# Design review: a minibinder against a DUF2703 domain-containing protein

The target was a DUF2703 domain-containing protein from a Hydrogenedentes bacterium.

Target sequence: MQIRLLIFKGCPSGPKAEQVLKEVLEEEGIKDPIEIIDVPDMETAIREHFLGSPTIQINGRDIEESRQHDAPCYGCRIYRTPEGDSGVPPKELIRSAIRKASDGNN

Starting binder sequence: SKYTRKLIKEVEKGELNKKQILEKLEKLIEMLKKEGLYIFARGIRTLVDYVKIEEMTKEIKDFIALRLKVYIKEVKKYKKRMAKKNGLHHN

A model of the two together, with the target as the first chain:
């Protein structure tokens, strides 16, 4: 399982997203490492299909299925959660993506 | 961009509150749209949305300044690339 975290250098949500991702992976029993990718310029954002900082990809697919075909975005990312808007992806979004990848549906 | 460089300095010096920063970012978005730089206007719009949901800490202010600095470089590269693409290759 390929796990990628794409972030802007200095993004306050970056370390928080990494911690949440680590927690979900541990809870799901996933031992595959997180590849942390710095997005320093627009070319990288386009090439890597960056949807804003932070972006999480499982096997090359964004964890947010509804945005999978969105154009790359060289910007900040907001996740809608039951508690409101956040710069950090909720655990349930990450967990759902991991489980889909485990079922071969990714 | 003199406007953007001034904004960076104001943010770094702590001269602006959250409301003032958001107002100046909105103006930057409009300036970019007028220059046809829509991809960068979108990027700044996402920064506005992010700042709105965050407490204005030093970490957030530093992040704003950093994004604006990178932004200046990326706009410059984009303009150079667009000039080359539009056939401004005359000797």
């Amino acid at each position: 399982m390929q796990i990628r975290l794409l972030i802007f250098k200095g993004c306050p949500s970056g370390p928080k997203a990494e911690q949440v991702l680590k927690e979900v992976l541990e809870e799901e029993g996933i031992k595959d490492p997180i590849e942390i990718i710095d997005v320093p310029d627009m070319e990288t954002a386009i090439r890597e299909h960056f949807l804003g900082s932070p972006t999480i990809q499982i096997n090359g697919r964004d964890i947010e299925e509804s945005r999978q075909h969105d154009a790359p975005c060289y910007g900040c990312r907001i996740y809608r959660t039951p508690e409101g808007d956040s710069g950090v992806p909720p655990k349930e979004l990450i967990r759902s993506a991991i489980r889909k990848a485990s079922d071969g549906n990714n | 961009s003199k406007y953007t460089r001034k904004l960076i300095k104001e943010v770094e010096k702590g001269e602006l509150n959250k409301k003032q920063i958001l107002e100046k970012l909105e103006k930057l978005i409009e300036m970019l749209k007028k220059e046809g730089l829509y991809i960068f206007a979108r990027g700044i719009r996402t920064l506005v949305d992010y700042v709105k949901i965050e407490e204005m800490t030093k970490e957030i202010k530093d992040f704003i300044a950093l994004r604006l600095k990178v932004y200046i470089k990326e706009v410059k590269k984009y303009k150079k690339r667009m000039a080359k693409k539009n056939g401004l290759h005359h000797n």

Nothing was measured experimentally; all structures and binding effects were computational predictions.

## Ile39 to Ala and Phe63 to Ile

In the starting binder, the first reference, Ile39 of helix 3 rested on target Met42, and Phe63 of helix 4 lay against target Phe8, Gly10, Cys11, Pro12 and Cys76. This mutant was predicted to bind worse and was dropped. Ala39 only grazed Met42, and Ile63 no longer reached the cysteines. Smaller side chains probably left nonpolar surface uncovered, though either mutation could have been responsible.

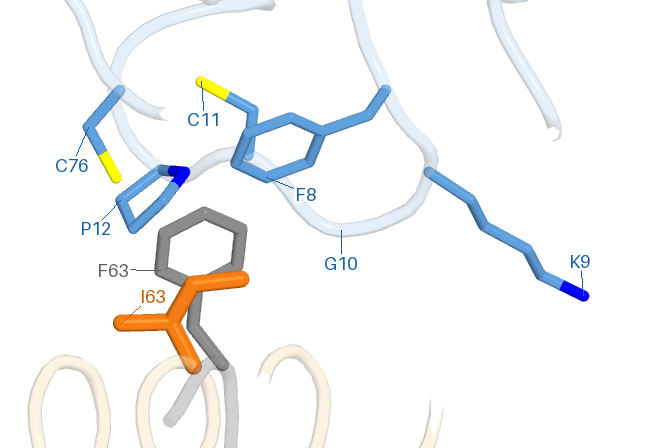
Phe63 to Ile, with the old side chain gray, the new one orange, and target residues including Phe8, Cys11, Pro12 and Cys76 blue. In every panel, a dashed line is a polar contact in that particular model; the discussion ignores those that don't recur across predictions.

## Ile53 to Lys and Phe63 to Pro

Binder Ile53, in helix 3, touched target Ile78, Asp85 and Ser86, while Phe63 covered the target's cysteines. The mutations left a far weaker predicted binder, and neither was kept. The mutant could not be placed reliably on the target. Proline removed the aromatic ring and may have distorted helix 4, but its effect could not be separated from the lysine's.

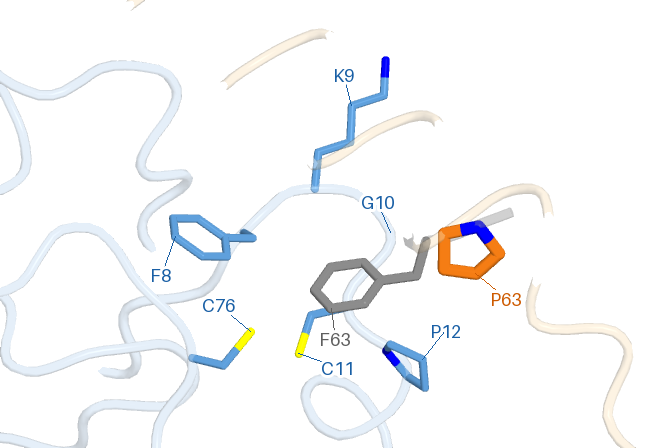
Phe63 to Pro, overlaid on the reference pose near target Phe8, Cys11, Pro12 and Cys76.

## Glu59 to Phe and Arg67 to Tyr

On binder helix 4, Glu59 touched target Pro12, and Arg67 leaned on target Phe8 and hydrogen-bonded to target Tyr74. The mutant was modelled as a looser binder and discarded. Phe59 still met Pro12, and Tyr67 contacted target Phe8, Tyr74 and Gly75, bonding to the Tyr74 backbone. However, binder Tyr50 lost its hydrogen bond to target Ser13, suggesting that the new rings were accommodated at a cost elsewhere.

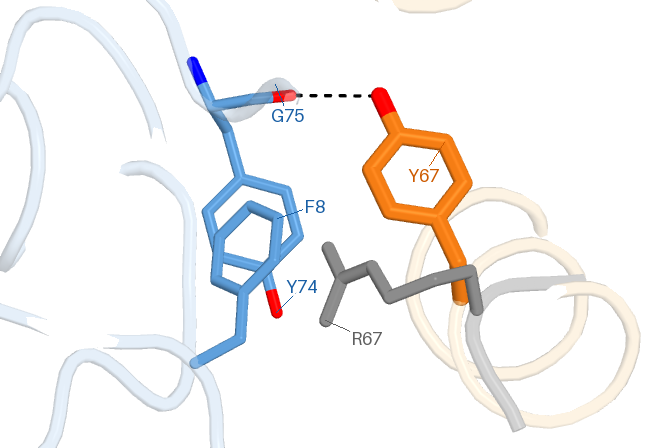
Arg67 to Tyr beside target Phe8, Tyr74 and Gly75.

## Ile53 to Leu and Met82 to Glu

Binder Ile53 sat against target Ile78, Asp85 and Ser86; Met82, in helix 4, had no lasting target contact. The computed effect was neutral, and the reference stood. Leu53 reached the same residues, so a similar aliphatic side chain apparently sufficed. Binder Tyr50 again lost its bond to target Ser13, making that loss alone an unlikely explanation for the previous result.

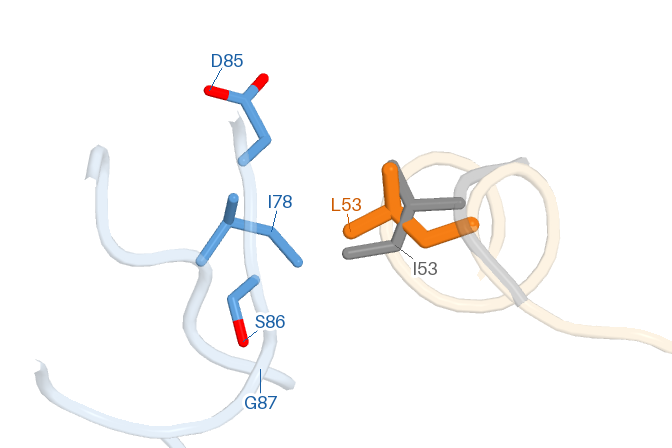
Ile53 to Leu beside target Ile78, Asp85 and Ser86.

## Glu54 to Gln and Ile72 to Glu

Neither Glu54, in a binder loop, nor Ile72, in helix 4, consistently touched the target. With both mutations applied, predicted binding was enhanced, and this mutant became the reference. The new residues made no stable target contacts either, so the contacts did not explain the gain, and neither mutation could be credited alone.

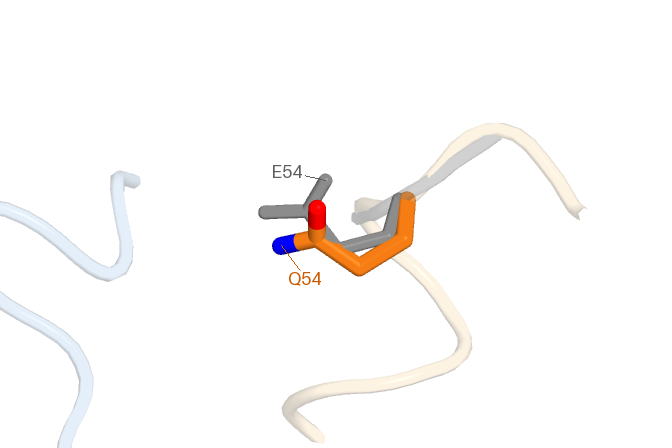
Glu54 to Gln, with no target residue near enough to show.

## Gly43 to Ile and Lys58 to Glu

Binder Gly43, in helix 3, just brushed target Tyr74, and Lys58, in helix 4, had no regular target partner. Computed binding stayed level, so the reference was retained. Ile43 settled against Tyr74, but binder Leu47 lost target Cys76, and binder Glu74 traded its hydrogen bond to the target Met42 backbone for packing. The gains and losses may have cancelled.

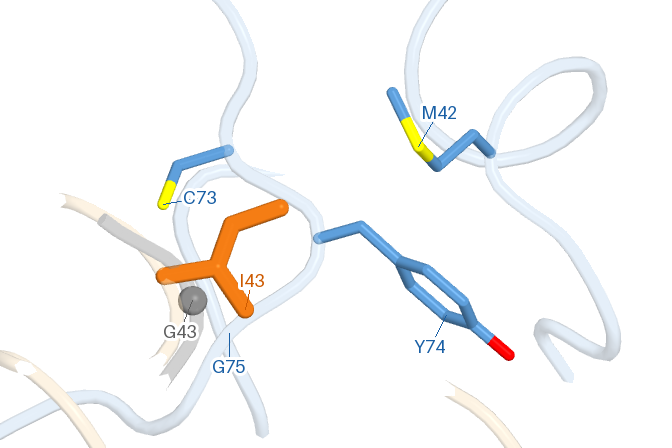
Gly43 to Ile near target Met42, Cys73, Tyr74 and Gly75.

## Phe63 to Leu and Leu66 to Val

Binder Phe63 spanned the target patch around Cys11 and Cys76, while Leu66, a turn along, skimmed target Lys9 and Gly10. This mutant was predicted to bind no differently and was not adopted. Leu63 kept only target Phe8 and Pro12, and Val66 fell out of contact. Binder Arg67 gained packing and a backbone hydrogen bond at target Tyr74, but it had also done so in the weaker Ile63 mutant. Leucine may simply have suited the helix better than beta-branched isoleucine.

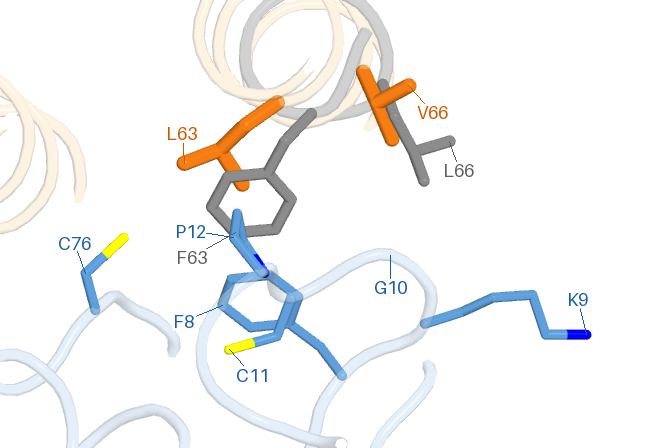
Phe63 to Leu and Leu66 to Val beside target Phe8 through Pro12 and Cys76.

## Glu10 to Gln and Gly43 to Ile

Binder Glu10, in helix 1, lay outside the interface, and Gly43 only grazed target Tyr74. The mutations left an equally good predicted binder and were not kept. Ile43 again met Tyr74 as binder Leu47 parted from target Cys76, suggesting the same even exchange. Gln10 gained no target partner.

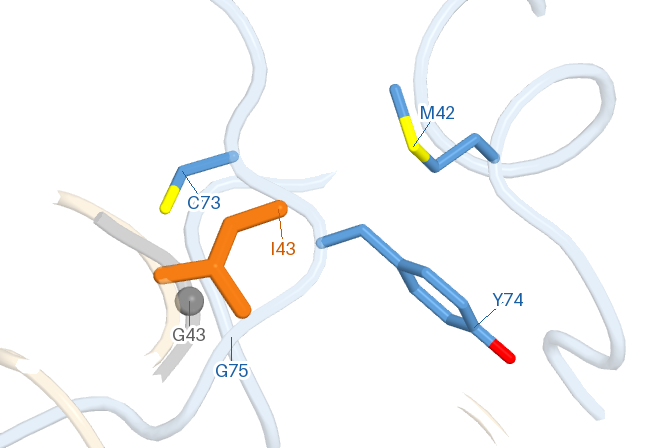
Gly43 to Ile with target Met42 and Cys73 through Gly75.

## Tyr71 to Leu and Asn86 to His

On binder helix 4, Tyr71 lay against target Tyr74 and hydrogen-bonded to its backbone; Asn86 made no persistent contact. The mutant was modelled as about as tight a binder as the reference, which stayed. Neither new residue engaged the target, so the tyrosine's contacts apparently contributed little in this background.

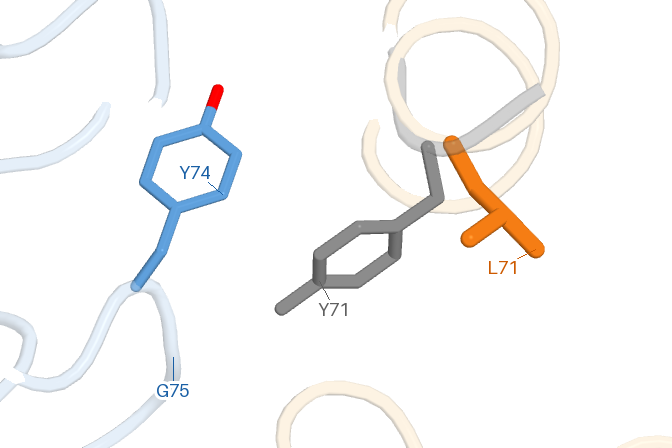
Tyr71 to Leu near target Tyr74 and Gly75.

## Leu32 to Tyr

Binder Leu32, in helix 2, had no stable contact with the target. The computed effect of this mutation was favorable, and the mutant became the reference. Tyr32 also stayed off the interface, but binder Phe40 gained target Tyr74 as binder Val70 lost it, and binder Tyr78 reached target Met42. The larger side chain may have acted indirectly, by adjusting how the binding helices sat.

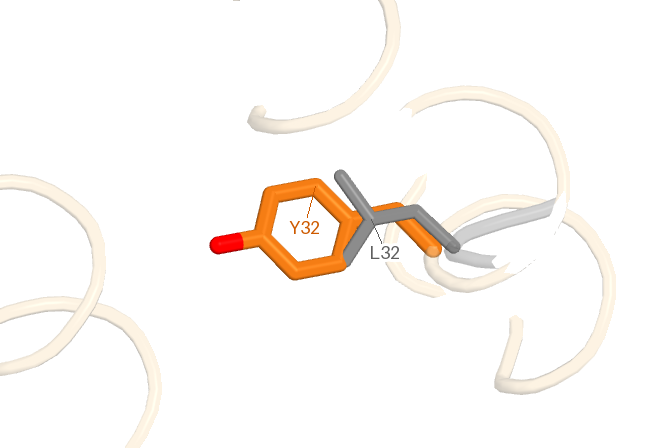
Leu32 to Tyr, with no target residue close enough to draw.

## Phe40 to Val and Leu47 to Asn

On binder helix 3, Phe40 touched target Met42 and Tyr74, and Leu47 touched target Cys76. With these mutations, predicted binding was reduced, and both were dropped. Val40 retained only Met42, Asn47 scarcely reached Cys76, and binder Tyr78 lost Met42. A smaller side chain and a polar one probably made poorer partners for this nonpolar surface, though their shares were unresolved.

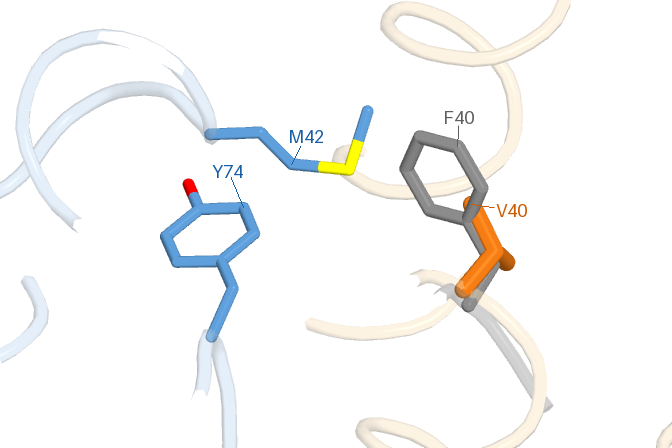
Phe40 to Val beside target Met42 and Tyr74.

## Gly43 to Ile

In the Tyr32 reference, binder Gly43 lightly touched target Tyr74 and Gly75. With isoleucine alone in place, modelled binding held level, and the reference was unchanged. Binder Ile43 and Val70 gained Tyr74, while binder Phe40 lost it and Leu47 left target Cys76. The added bulk seemed to redistribute packing without improving it.

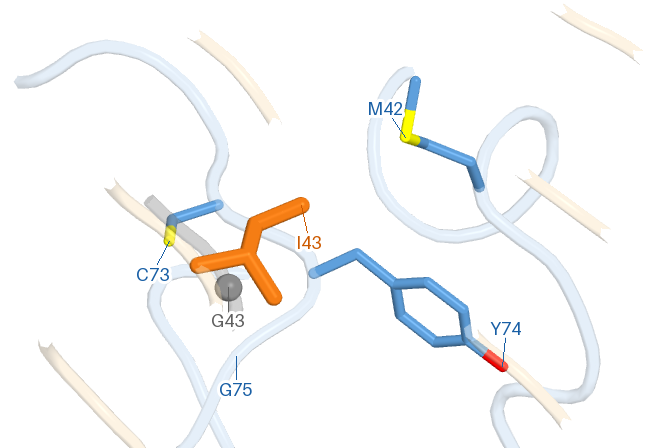
Gly43 to Ile next to target Met42, Cys73, Tyr74 and Gly75.

## Glu10 to Gln and Tyr71 to Trp

Binder Glu10 had no target partner, whereas Tyr71 held target Tyr74 through packing and a backbone hydrogen bond. The mutant was expected to bind no differently and was set aside. Gln10 remained uninvolved. Trp71 stretched across target Phe8 and Tyr74 but lacked the hydrogen bond, so its broader coverage may only have repaid that loss.

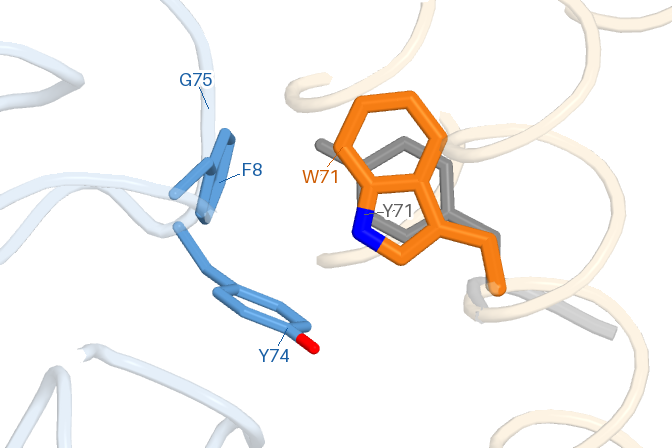
Tyr71 to Trp beside target Phe8, Tyr74 and Gly75.

## Lys58 to Glu

Binder Lys58 did not consistently touch the target. Reversing its charge left an equally good predicted binder, and lysine was retained. Glu58 found no target partner either, suggesting that charge mattered little at this position.

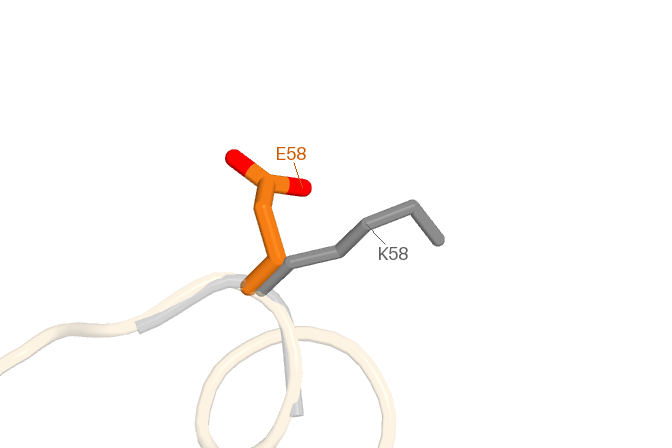
Lys58 to Glu, with no target residue within drawing range.

## Glu10 to Gln and Gly43 to Ile, with Tyr32 present

This pair recurred on the newer reference, where binder Glu10 was off the interface and Gly43 skimmed target Tyr74 and Gly75. The mutant was computed to bind about as tightly as the reference and was not carried forward. Binder Ile43 and Val70 met Tyr74, and binder Arg67 hydrogen-bonded to it. Lost packing by binder Phe40, Leu47 and Tyr78 plausibly offset those gains.

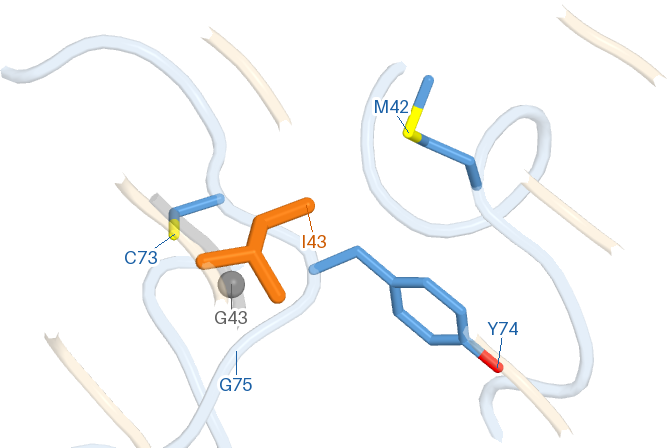
Gly43 to Ile alongside target Met42 and Cys73 through Gly75.

## Leu47 to Ile and Lys77 to Asn

Binder Leu47 rested on target Cys76, and Lys77, in helix 4, grazed target Asp41. The predicted effect was neutral, leaving the reference in place. Ile47 hardly reached Cys76 and Asn77 had no lasting contact, while binder Arg67 and Glu74 gained hydrogen bonds to target Tyr74. Close packing at position 47 was apparently dispensable, or those bonds compensated.

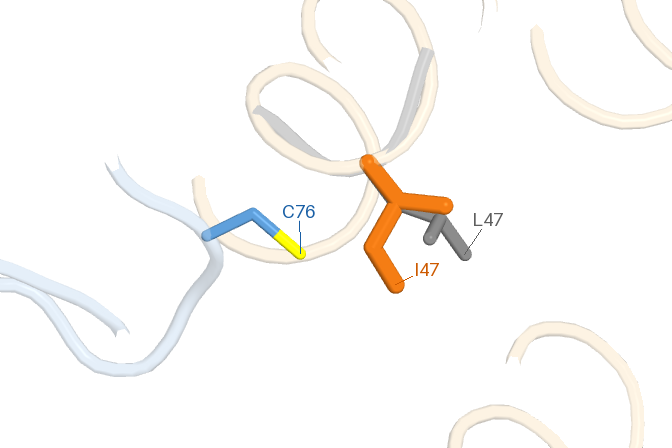
Leu47 to Ile near target Cys76.

## Leu66 to Pro and Tyr78 to Pro

In this reference, binder Leu66 lay against target Lys9, and Tyr78 against target Met42. With both prolines introduced, expected binding was reduced, and the mutant was discarded. Neither proline held a target contact, and binder Phe40 and Glu74 lost their packing on target Tyr74. Proline cannot donate a backbone hydrogen bond, so disruption of helix 4 may have compounded the loss of the side chains.

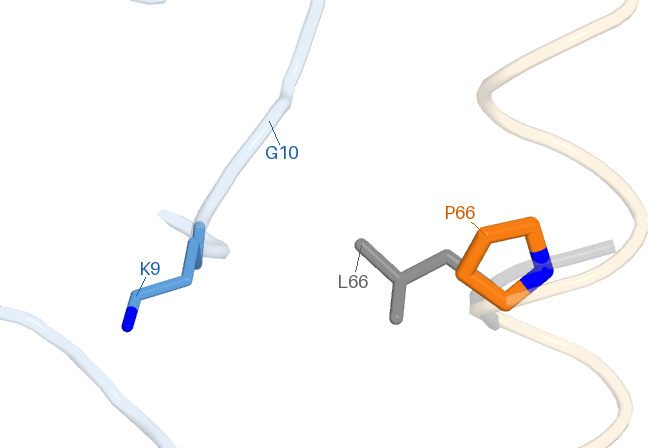
Leu66 to Pro near target Lys9 and Gly10.

## Phe63 to Arg and Lys77 to Ala

Binder Phe63 nestled among target Phe8, Gly10, Cys11, Pro12 and Cys76, while Lys77 only brushed target Asp41. Predicted binding fell sharply, and the reference stood. No reliable bound arrangement emerged. Because position 77 had tolerated asparagine, the likelier cause was arginine's charge on a largely nonpolar patch, although that mutation was not tested alone.

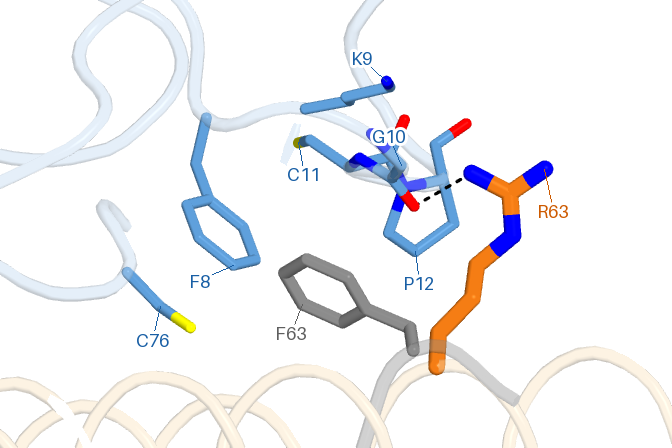
Phe63 to Arg, overlaid on the reference pose near target Phe8, Cys11, Pro12 and Cys76.

## Gly43 to Ile and Tyr71 to Trp

Binder Gly43 skimmed target Tyr74 and Gly75, and Tyr71 lay against Tyr74 and bonded to its backbone. This mutant was predicted to bind better and became the reference. Ile43 pressed against Tyr74, while Trp71 covered target Phe8, Tyr74 and Gly75 and made the backbone hydrogen bond it had previously lacked. Binder Arg67 gained hydrogen bonds to Tyr74 and the target Lys9 backbone, although binder Phe40, Glu59 and Tyr78 lost some packing.

On the same reference, Ile43 had been neutral alone, and Trp71 neutral alongside Gln10. The two therefore appeared to cooperate, perhaps because isoleucine seated the target's Tyr74 loop where tryptophan could engage it fully.

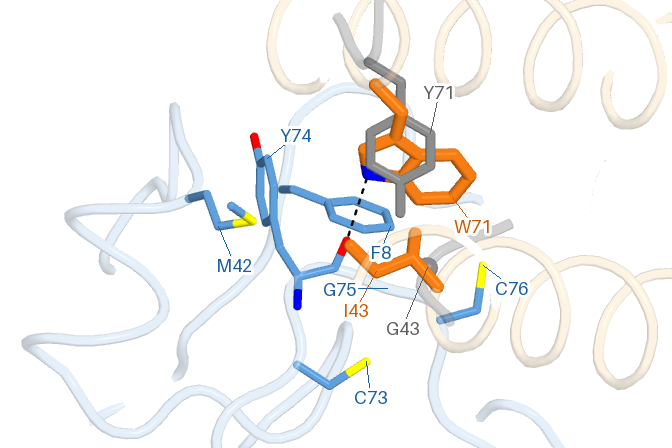
Gly43 to Ile and Tyr71 to Trp with target Phe8, Met42 and Cys73 through Cys76.

## The resulting design and what the predictions favored

The best design carried Leu32 to Tyr, Gly43 to Ile, Glu54 to Gln, Tyr71 to Trp and Ile72 to Glu. It was predicted to bind far better than the start, with a confidently modelled interface.

Final binder sequence: SKYTRKLIKEVEKGELNKKQILEKLEKLIEMYKKEGLYIFARIIRTLVDYVKIQEMTKEIKDFIALRLKVWEKEVKKYKKRMAKKNGLHHN

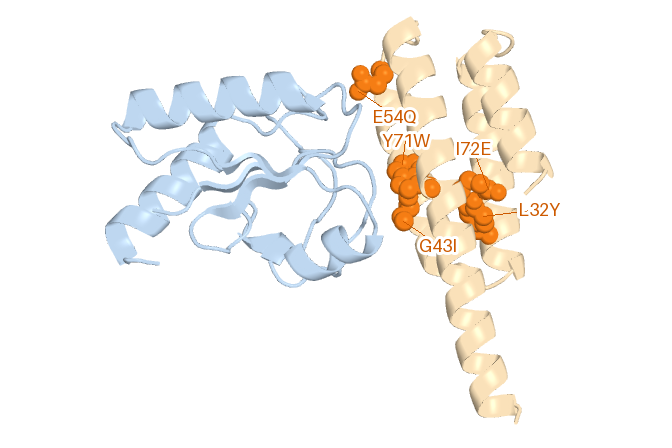
The final complex, with the target pale blue, the binder pale orange and side chains that differ from the start as orange spheres.

The predictions favored a largely nonpolar face on binder helices 3 and 4, laid across a site made mostly of target loops. Binder Phe63 covered the patch around target Phe8, Cys11, Pro12 and Cys76, with leucine a tolerated substitute. Target Tyr74 was best served by aliphatic Ile43 and the large aromatic Trp71 together, supported by binder Val70 and Glu74. At the edges, hydrophobic binder Ile39 and Phe40 covered target Met42, Ile60 met target Pro12, and isoleucine or leucine at position 53 met target Ile78.

Polar binder groups supplemented this packing with modelled hydrogen bonds: Thr46 to the target Cys76 backbone, Tyr50 to target Ser13, and Arg67 to target Tyr74 and the Lys9 backbone. Thr46 and Tyr50 were never varied, so their importance remained untested. Away from the interface, the predictions also favored binder Tyr32 and the pair Gln54 and Glu72.

The predictions disfavored mutants with charge at binder position 63, proline in helix 4, smaller side chains at 39 or 40, asparagine at 47, or aromatics at both 59 and 67. All of these cautions came from double mutants, so blame on any single residue remained an inference.